# A minibinder against a Verrucomicrobiota four helix bundle protein

The starting design is a 73-residue minibinder that lays two helices against its target, a four helix bundle protein from Verrucomicrobiota. The target sequence may represent one domain of that protein. All structures and binding outcomes here are computational predictions, and none comes from an assay.

Target sequence: MVENRYKVKSLKRYNVQSSGNQPQQAKRFQTFEDLEVYQVAREFRKAMYAVSRRLPDFERFELASQIRRAAVSLTNNIAEGHGRFHYPDQIKFLLQARGSLEELIDDLNVCLDENYLPAVEIEPLKQLGWRALNVVNGYGRFLREKKAGKVSALREGESASAFEQDDDPFADRTL

Starting binder: MKFTIEQLFEIVGKLQKKVDKLRAKKNYLIVEPGKSDDDPETIKLQRKIDFVKSIRRYFRKQLRKLLKEQAEQ

A model of the two together, with the target as the first chain:
Amino acid sequence: MVENRYKVKSLKRYNVQSSGNQPQQAKRFQTFEDLEVYQVAREFRKAMYAVSRRLPDFERFELASQIRRAAVSLTNNIAEGHGRFHYPDQIKFLLQARGSLEELIDDLNVCLDENYLPAVEIEPLKQLGWRALNVVNGYGRFLREKKAGKVSALREGESASAFEQDDDPFADRTL
Amino acid sequence: MKFTIEQLFEIVGKLQKKVDKLRAKKNYLIVEPGKSDDDPETIKLQRKIDFVKSIRRYFRKQLRKLLKEQAEQ
């Protein structure tokens, strides 16, 4: 089943204000701190660090440690991807950040199941995590759209026949 | 067989490293030209990731139980 059918429809404009022009990385003056995706992820990281300090002492080196590691990984991967020159590298780091974000959201489920935090506190934290996830997914769609445009330009300007044969080999994936 | 707390930390750690390696392989595959989330190889990797994560979750639950019991003594 080709999930990309629906992702292509949602790969429209997102966060287009940031770097300004083409190529996406030509303006190295914008820092990752200016990205909406980084700002929302940083807010969630700070909230999850606070959660980690509220856990029972016996969780210090297990759940609390995992939360801290995943929270740092979340923002570090966004920052690392922003510094990469090529869109596939940027997308790869964003996917790593998304994995950490989803792990943190599931850690809140563990906190709820173990009664470490009350449901009234878990719900706003999950809303913050979901908001961050939406922004991550939107930025990911934006990057995939830019990658697709760059691949098309390369086919027209370099060795069109070779890359086209490699890039779309069979009808099973065509609609 | 019973595992000690130290053995469980080692088991969970090894499983986490395996999840990390599988996830990196999947992410690398997804960004290749002509590949997508729907590629059969990607789906197979995701299922293996989910399986290893389920095993890790099982051992983490055992580890949490022992850590809690130790703290209560």
């Amino acid at each position: 089943m080709v999930e990309n059918r629906y992702k292509v429809k949602s790969l429209k404009r997102y966060n287009v204000q940031s770097s300004g022009n083409q190529p996406q990385q030509a303006k190295r003056f914008q820092t990752f701190e200016d990205l909406e995706v980084y700002q929302v992820a940083r807010e969630f990281r700070k909230a999850m660090y606070a959660v980690s300090r509220r856990l029972p002492d016996f969780e210090r080196f297990e759940l609390a440690s995992q939360i801290r590691r995943a929270a740092v990984s979340l923002t570090n991967n966004i920052a690392e991807g922003h510094g990469r020159f090529h869109y596939p590298d940027q997308i790869k780091f964003l996917l790593q950040a998304r994995g950490s974000l989803e792990e943190l959201i599931d850690d809140l489920n563990v906190c709820l199941d173990e009664n470490y935090l009350p449901a009234v506190e878990i719900e706003p934290l999950k809303q913050l995590g979901w908001r961050a996830l939406n922004v991550v997914n939107g930025y990911g769609r934006f990057l995939r759209e830019k990658k697709a445009g760059k691949v098309s330009a390369l086919r027209e300007g370099e060795s069109a026949s070779a890359f086209e044969q490699d890039d779309d080999p069979f009808a099973d994936r065509t609609l | 067989m019973k595992f000690t707390i130290e053995q469980l930390f080692e088991i969970v750690g090894k499983l986490q490293k395996k999840v990390d390696k599988l996830r990196a392989k999947k992410n690398y595959l997804i960004v290749e030209p002509g590949k997508s989330d729907d590629d059969p190889e990607t789906i197979k990797l995701q299922r293996k990731i989910d399986f290893v994560k389920s095993i890790r979750r099982y051992f983490r639950k055992q580890l949490r139980k022992l850590l809690k019991e130790q703290a209560e003594q």

The binder touches two main areas. At the far end of helix 1, its N27, I30 and V31 cover a largely nonpolar patch formed by target P88, I91, K92 and L95. The backbone of V31 also hydrogen-bonds to target K147. The other area is more acidic: here binder R60 and R64 form salt bridges with target E62, and R64 with target E59 as well. Binder L67, K68 and A71 rest on the neighbouring target F58, while binder F9 lies against target F61 and E62.

Each mutant is built from and compared with the template, meaning the best design so far.

## L67→K

The L67→K change is predicted to hurt binding severely. In the template, this helix 2 leucine lies against target F58 and E62, but the mutant cannot be placed on the target with confidence. Lysine could in principle pair with the glutamate, yet in this setting the loss of a nonpolar partner for the phenylalanine may matter more. The starting design remains the template.

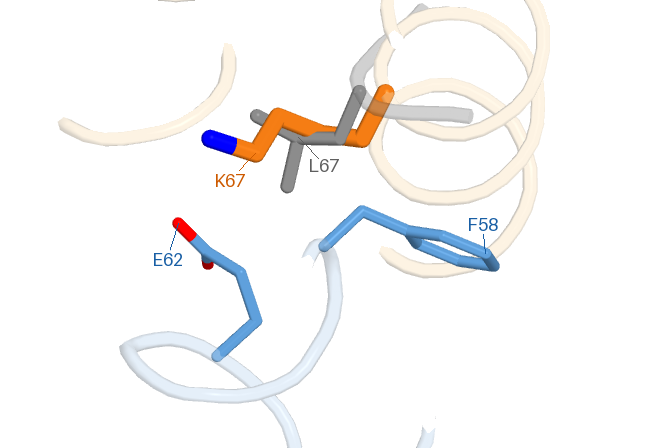
Binder L67→K beside target F58 and E62, with the old side chain in gray, the new one in orange and target residues in blue. Each close-up shows one of several predicted models, with close polar atoms joined by dashes; the text counts only contacts that most of the models share.

## V31→Y, R57→L and K68→L

Once V31→Y, R57→L and K68→L are introduced, the predicted interaction weakens sharply. Binder V31 sits on the patch around target I91, K68 rests on target F58, and R57 has no lasting contact. The substitutions thus disturb both contact areas at once. With no reliable model of the complex, the loss cannot be assigned to any one of them, and none is kept.

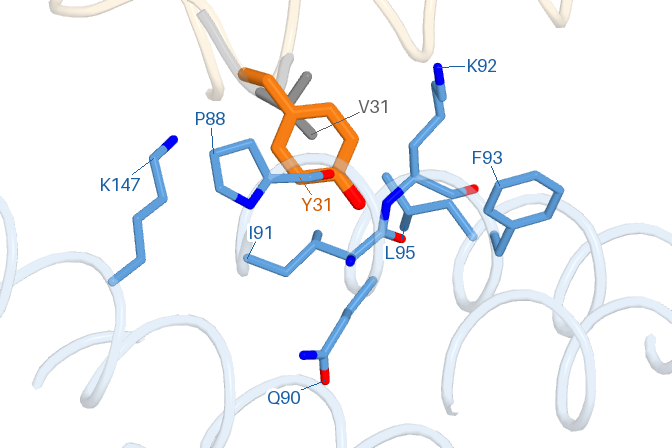
V31→Y near target P88, I91, K92, L95 and K147, with the mutant overlaid on the template's pose.

## K35→Y

With K35→Y in place, the binder is predicted to bind the target more tightly. The loop lysine has no stable partner, whereas the tyrosine makes a backbone hydrogen bond to target R144. The binder also shifts: its D37 forms a salt bridge with target R98, its R64 trades a salt bridge with target E62 for one with E114, and its R56 leaves the like-charged target R69. Less favorably, binder K26 approaches target R98.

The new hydrogen bond involves the backbone, so the benefit may come from repositioning the loop, or from removing a positive charge near a basic surface. This mutant becomes the template.

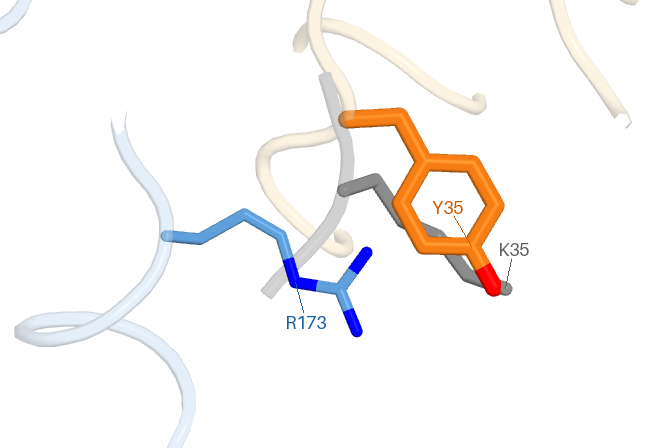
K35→Y near target R173, with the previous binder overlaid on the mutant's pose.

## N27→V and R56→K

The combined N27→V and R56→K change is expected to hurt binding. Binder N27 lies against target L95, and valine keeps that contact while also reaching target K92. On helix 2, R56 only grazes target E103, and lysine finds no regular partner. The contacts do not explain the decline, although valine's low helix propensity could contribute. The template is unchanged.

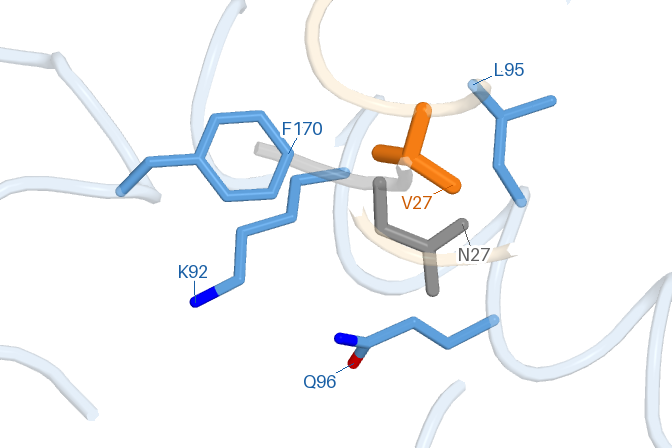
N27→V among target K92, L95, Q96 and F170.

## F9→H and P33→K

Once F9→H and P33→K are introduced, the modelled interaction strengthens. Binder F9 simply leans on target E62, while histidine hydrogen-bonds to it, plausibly a better use of a ring next to a carboxylate. At the end of helix 1, P33 brushes target F170 and the lysine makes no persistent contact.

The pose moves, and binder R60 and L63 lose their contacts with target E62, while R64 stops packing against target E59. The histidine's bond is an appealing explanation, but its effect cannot be separated from that of replacing the proline. Both substitutions enter the template.

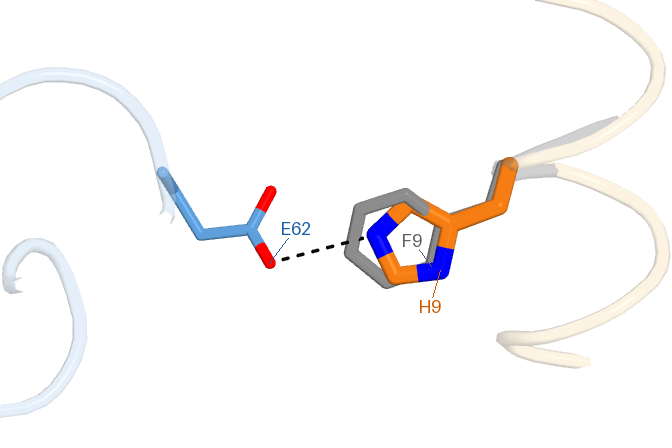
F9→H at target E62, with the previous binder overlaid on the mutant's pose.

## V31→Y, R57→A and L67→K

Carrying V31→Y, R57→A and L67→K, the binder is expected to hold the target more tightly. Y31 retains the valine's contacts with target P88, I91, K92 and K147, and its larger side chain extends to target L95. Binder K67 lies along target E62 as the leucine does and adds a salt bridge. Position 57 stays clear of the target with either residue.

L67→K fares very poorly on the starting design, where the leucine also touches target F58. That contact is already absent from this template, so lysine may now gain a charge partner at little cost. V31→Y likewise appears here with a different background and different companions. No single substitution can be credited, and all three are carried forward.

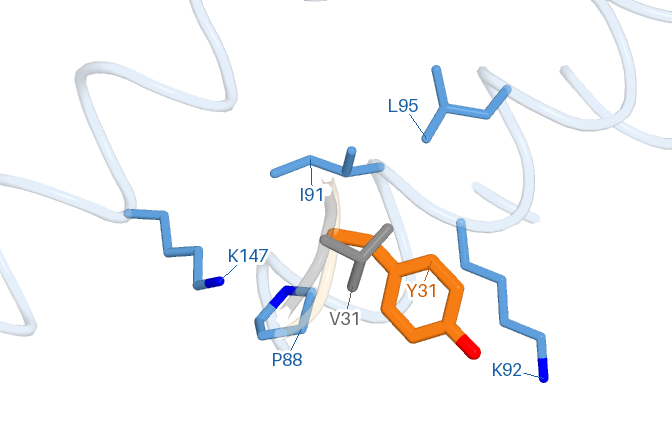
V31→Y against target P88, I91, K92, L95 and K147.

## H9→K and N27→D

The H9→K and N27→D change is predicted to hurt binding badly. It replaces the histidine bonded to target E62 and puts a negative charge where asparagine lies on target L95. No dependable pose emerges. Lysine complements the glutamate in charge but may fit it less well, and covering a leucine with a carboxylate is generally costly. Neither substitution is retained.

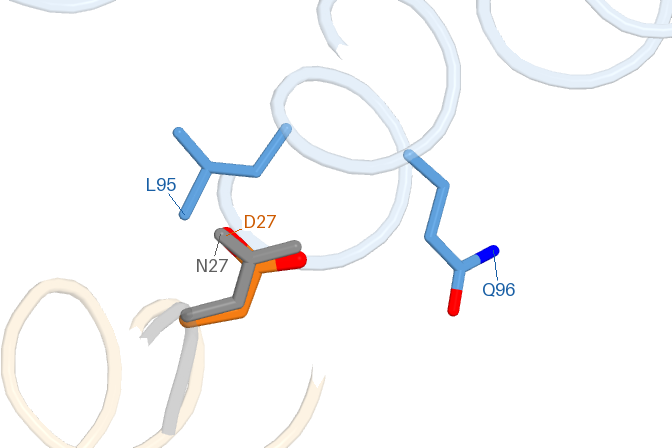
N27→D near target L95 and Q96, with the mutant overlaid on the template's pose.

## E32→M, V52→I and R60→W

Once E32→M, V52→I and R60→W are introduced, the computed interaction weakens greatly. In the template, binder E32 hydrogen-bonds through its backbone to target K147, R60 just reaches target Q66, and V52 is away from the interface. The mutant's placement is too uncertain to show new contacts. A bulky tryptophan beside a polar surface is one possible cause, and losing an acid near target K147 is another. The template stands.

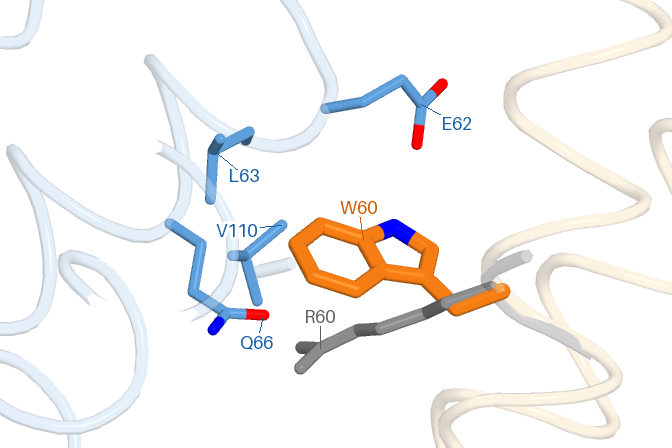
R60→W near target E62, L63, Q66 and V110.

## Y28→L and Y31→F

With Y28→L and Y31→F, the binder is predicted to bind much more loosely. Position 28 has no sustained target contact before or after. The pose shifts, and F31 keeps target P88 and the backbone bond to K147 but leaves I91, K92 and L95, touching D89 instead. Losing that nonpolar coverage may explain the drop, though either substitution could drive the shift. The template keeps both tyrosines.

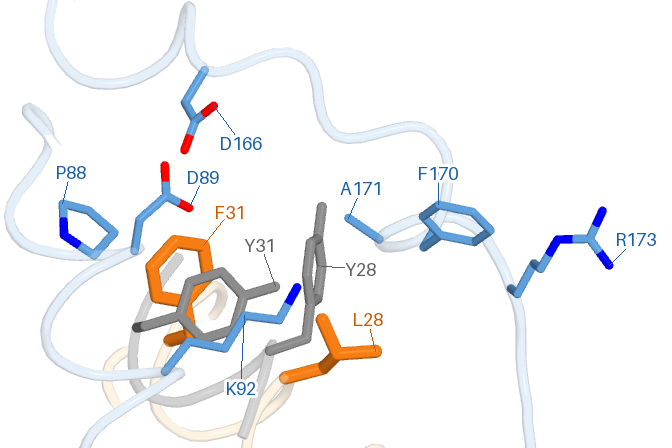
Y31→F and Y28→L near target P88, D89, K92, F170 and R173.

## A24→M, N27→E and I30→D

The A24→M, N27→E and I30→D change is expected to hurt binding heavily. Binder M24 gains only a glancing contact with target Q96, and E27 still lies on target L95. D30, however, loses the isoleucine's contact with that leucine. The binder moves, and its Y31 lets go of target K92, L95 and K147. Two new acids probably suit this nonpolar patch poorly, and the mutant is set aside.

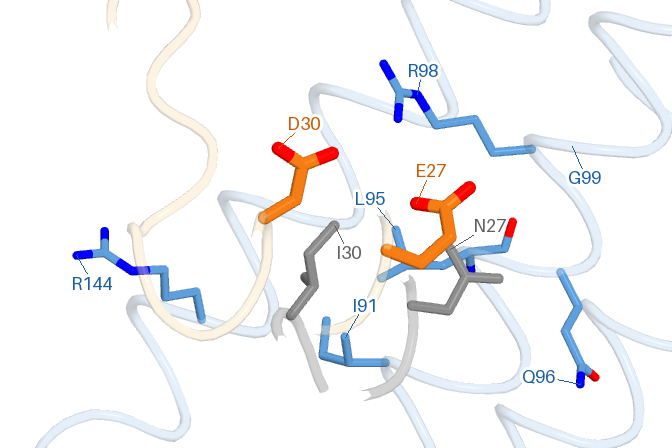
N27→E and I30→D near target I91, L95, Q96, R98 and R144.

## H9→F, A24→V and G34→A

Once H9→F, A24→V and G34→A are introduced, the predicted interaction weakens drastically. Phenylalanine cannot make the histidine's hydrogen bond to target E62. Binder A24 has no regular target contact, and G34 sits in the loop, skimming target R144 and K147. The mutant has no trustworthy pose, although earlier designs do dock with F9, so the other substitutions may share responsibility. The template stays as it is.

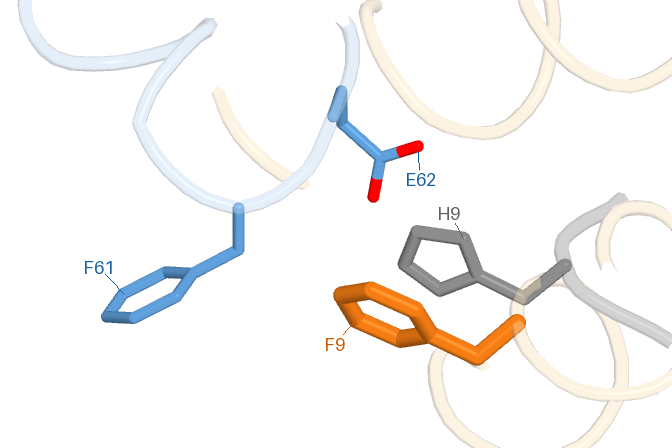
H9→F beside target F61 and E62.

## K18→R, K26→R and K68→Q

With K18→R, K26→R and K68→Q, the binder is modelled as binding far more loosely. Binder K18 is clear of the target, K26 sits near the like-charged target R98, and K68 rests on target F58. Arginine keeps the unfavorable charge at 26, and glutamine offers the phenylalanine a shorter, uncharged partner. Without a well-defined complex these explanations remain tentative. All three lysines stay.

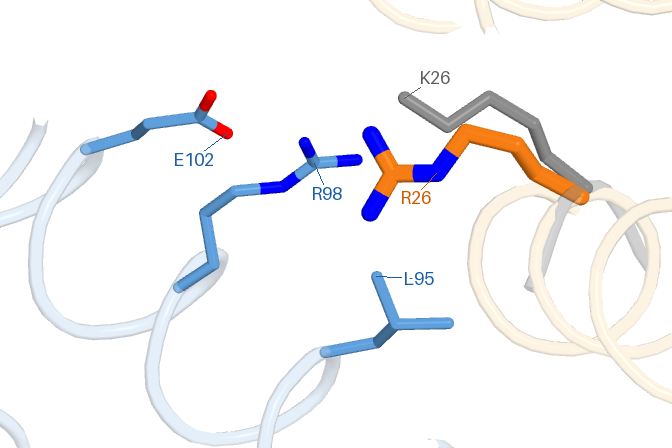
K26→R near target L95, R98 and E102, with the mutant overlaid on the template's pose.

## Y31→F, Y35→F and K68→F

The Y31→F, Y35→F and K68→F change is predicted to hurt binding severely. It removes the hydroxyls from the binder tyrosines that contact the target L95 patch and target R144, and sets a ring where lysine meets target F58. No convincing pose results. The hydrogen bonds at 31 and 35 use the backbone, so the lost hydroxyls do not readily explain the outcome. The template is retained.

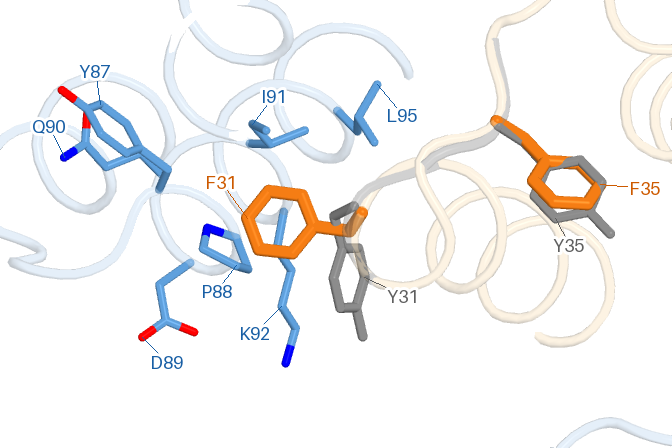
Y31→F and Y35→F near target Y87, P88, I91, K92 and L95, with the mutant overlaid on the template's pose.

## K25→R, Y31→F and R64→Q

Once K25→R, Y31→F and R64→Q are introduced, the modelled interaction becomes much weaker. Binder K25 has no stable partner, but R64 forms a salt bridge with target E59 and lies against E114, and glutamine removes the charge that suits those acids. The mutant cannot be docked reliably and is not kept. Every mutant with F31 fares very poorly, though none carries that substitution alone.

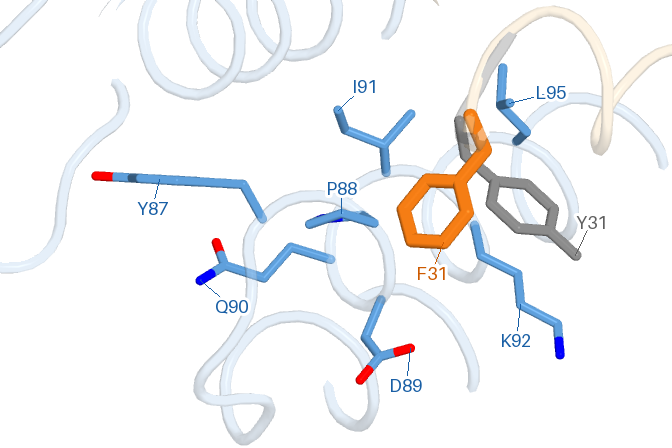
Y31→F near target Y87, P88, I91, K92 and L95, with the mutant overlaid on the template's pose.

## G34→S

With G34→S, the binder is expected to bind about as before. The loop glycine makes only light contact with target R144 and K147, whereas serine hydrogen-bonds to K147. An exposed bond to a flexible lysine may be worth little, since water can satisfy both partners. The template keeps glycine.

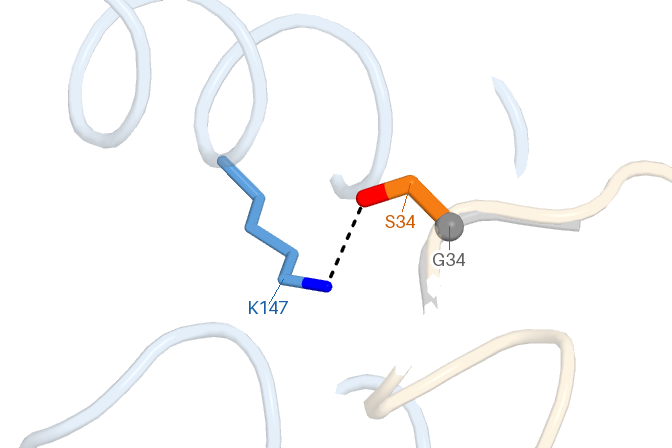
G34→S beside target K147.

## H9→S and Y31→A

The H9→S and Y31→A change is predicted to hurt binding. Serine loses the histidine's hold on target E62. Alanine keeps target I91, K92 and the backbone bond to K147, but no longer reaches P88 or L95. Both side chains appear too short to do the work of those they replace, and the template is unchanged.

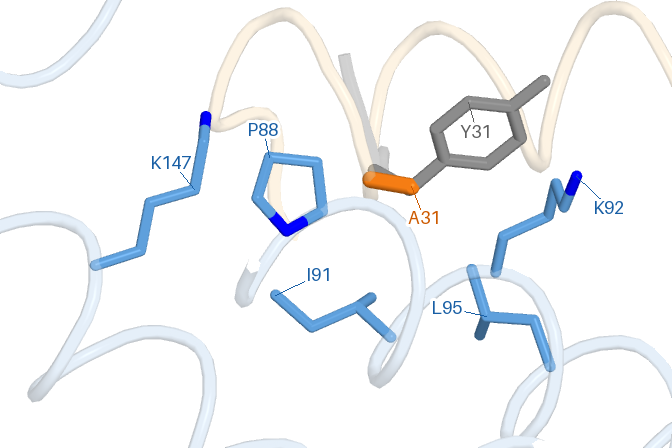
Y31→A among target P88, I91, K92, L95 and K147.

## K21→R and K25→N

Once K21→R and K25→N are introduced, the predicted interaction persists essentially unaltered. Neither helix 1 position engages the target before or after substitution, which is consistent with their tolerance. The template keeps its lysines.

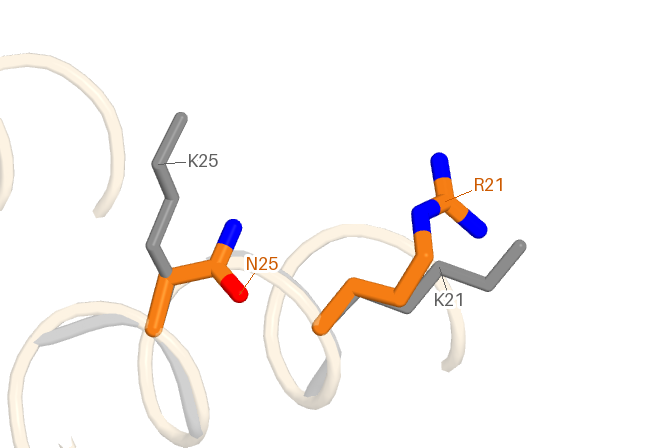
K21→R and K25→N, with the template overlaid on the mutant's pose and no target residue near enough to draw.

## The resulting design

The best design carries F9→H, V31→Y, P33→K, K35→Y, R57→A and L67→K. Its interface is modelled with confidence, and it is predicted to bind far better than the starting design.

Final binder: MKFTIEQLHEIVGKLQKKVDKLRAKKNYLIYEKGYSDDDPETIKLQRKIDFVKSIRAYFRKQLRKLKKEQAEQ

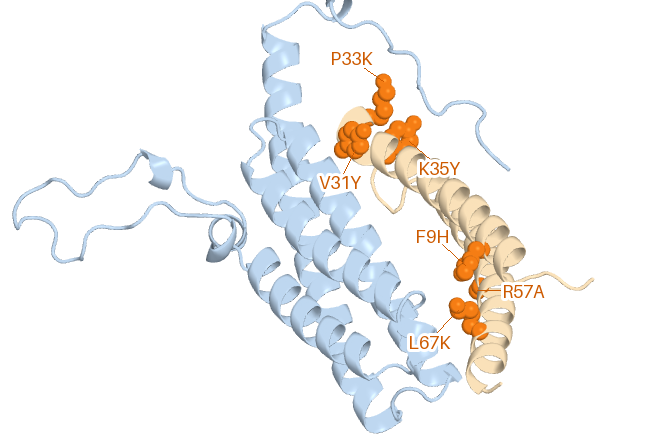
The final complex, with the target in pale blue, the binder in pale orange and side chains that differ from the start as orange spheres.

## What this target wants from a binder

The predictions favor broad coverage of target P88, I91, K92 and L95, using tyrosine at binder position 31, isoleucine at 30 and neutral asparagine at 27. Beside this patch, the backbone at binder 31, 32 and 35 hydrogen-bonds to target K147 and R144, and binder D37 pairs with target R98. Tyrosine at 35 is the only gain traced to a single substitution.

At the acidic area, they favor hydrogen-bonding and positive side chains: binder H9 and K67 for target E62, and R64 for target E59 and E114. Binder K68 and A71 cover target F58. The lysine at 67 depends on context, being favored only in a design where that position no longer touches target F58.

The predictions disfavor mutants that put acids against target L95, place phenylalanine or alanine at binder 31, or replace binder H9, R64 or K68. These warnings all come from combined substitutions, so they are less certain for any one position. An extra exposed hydrogen bond at 34, or polar swaps at 21 and 25, bring no predicted gain.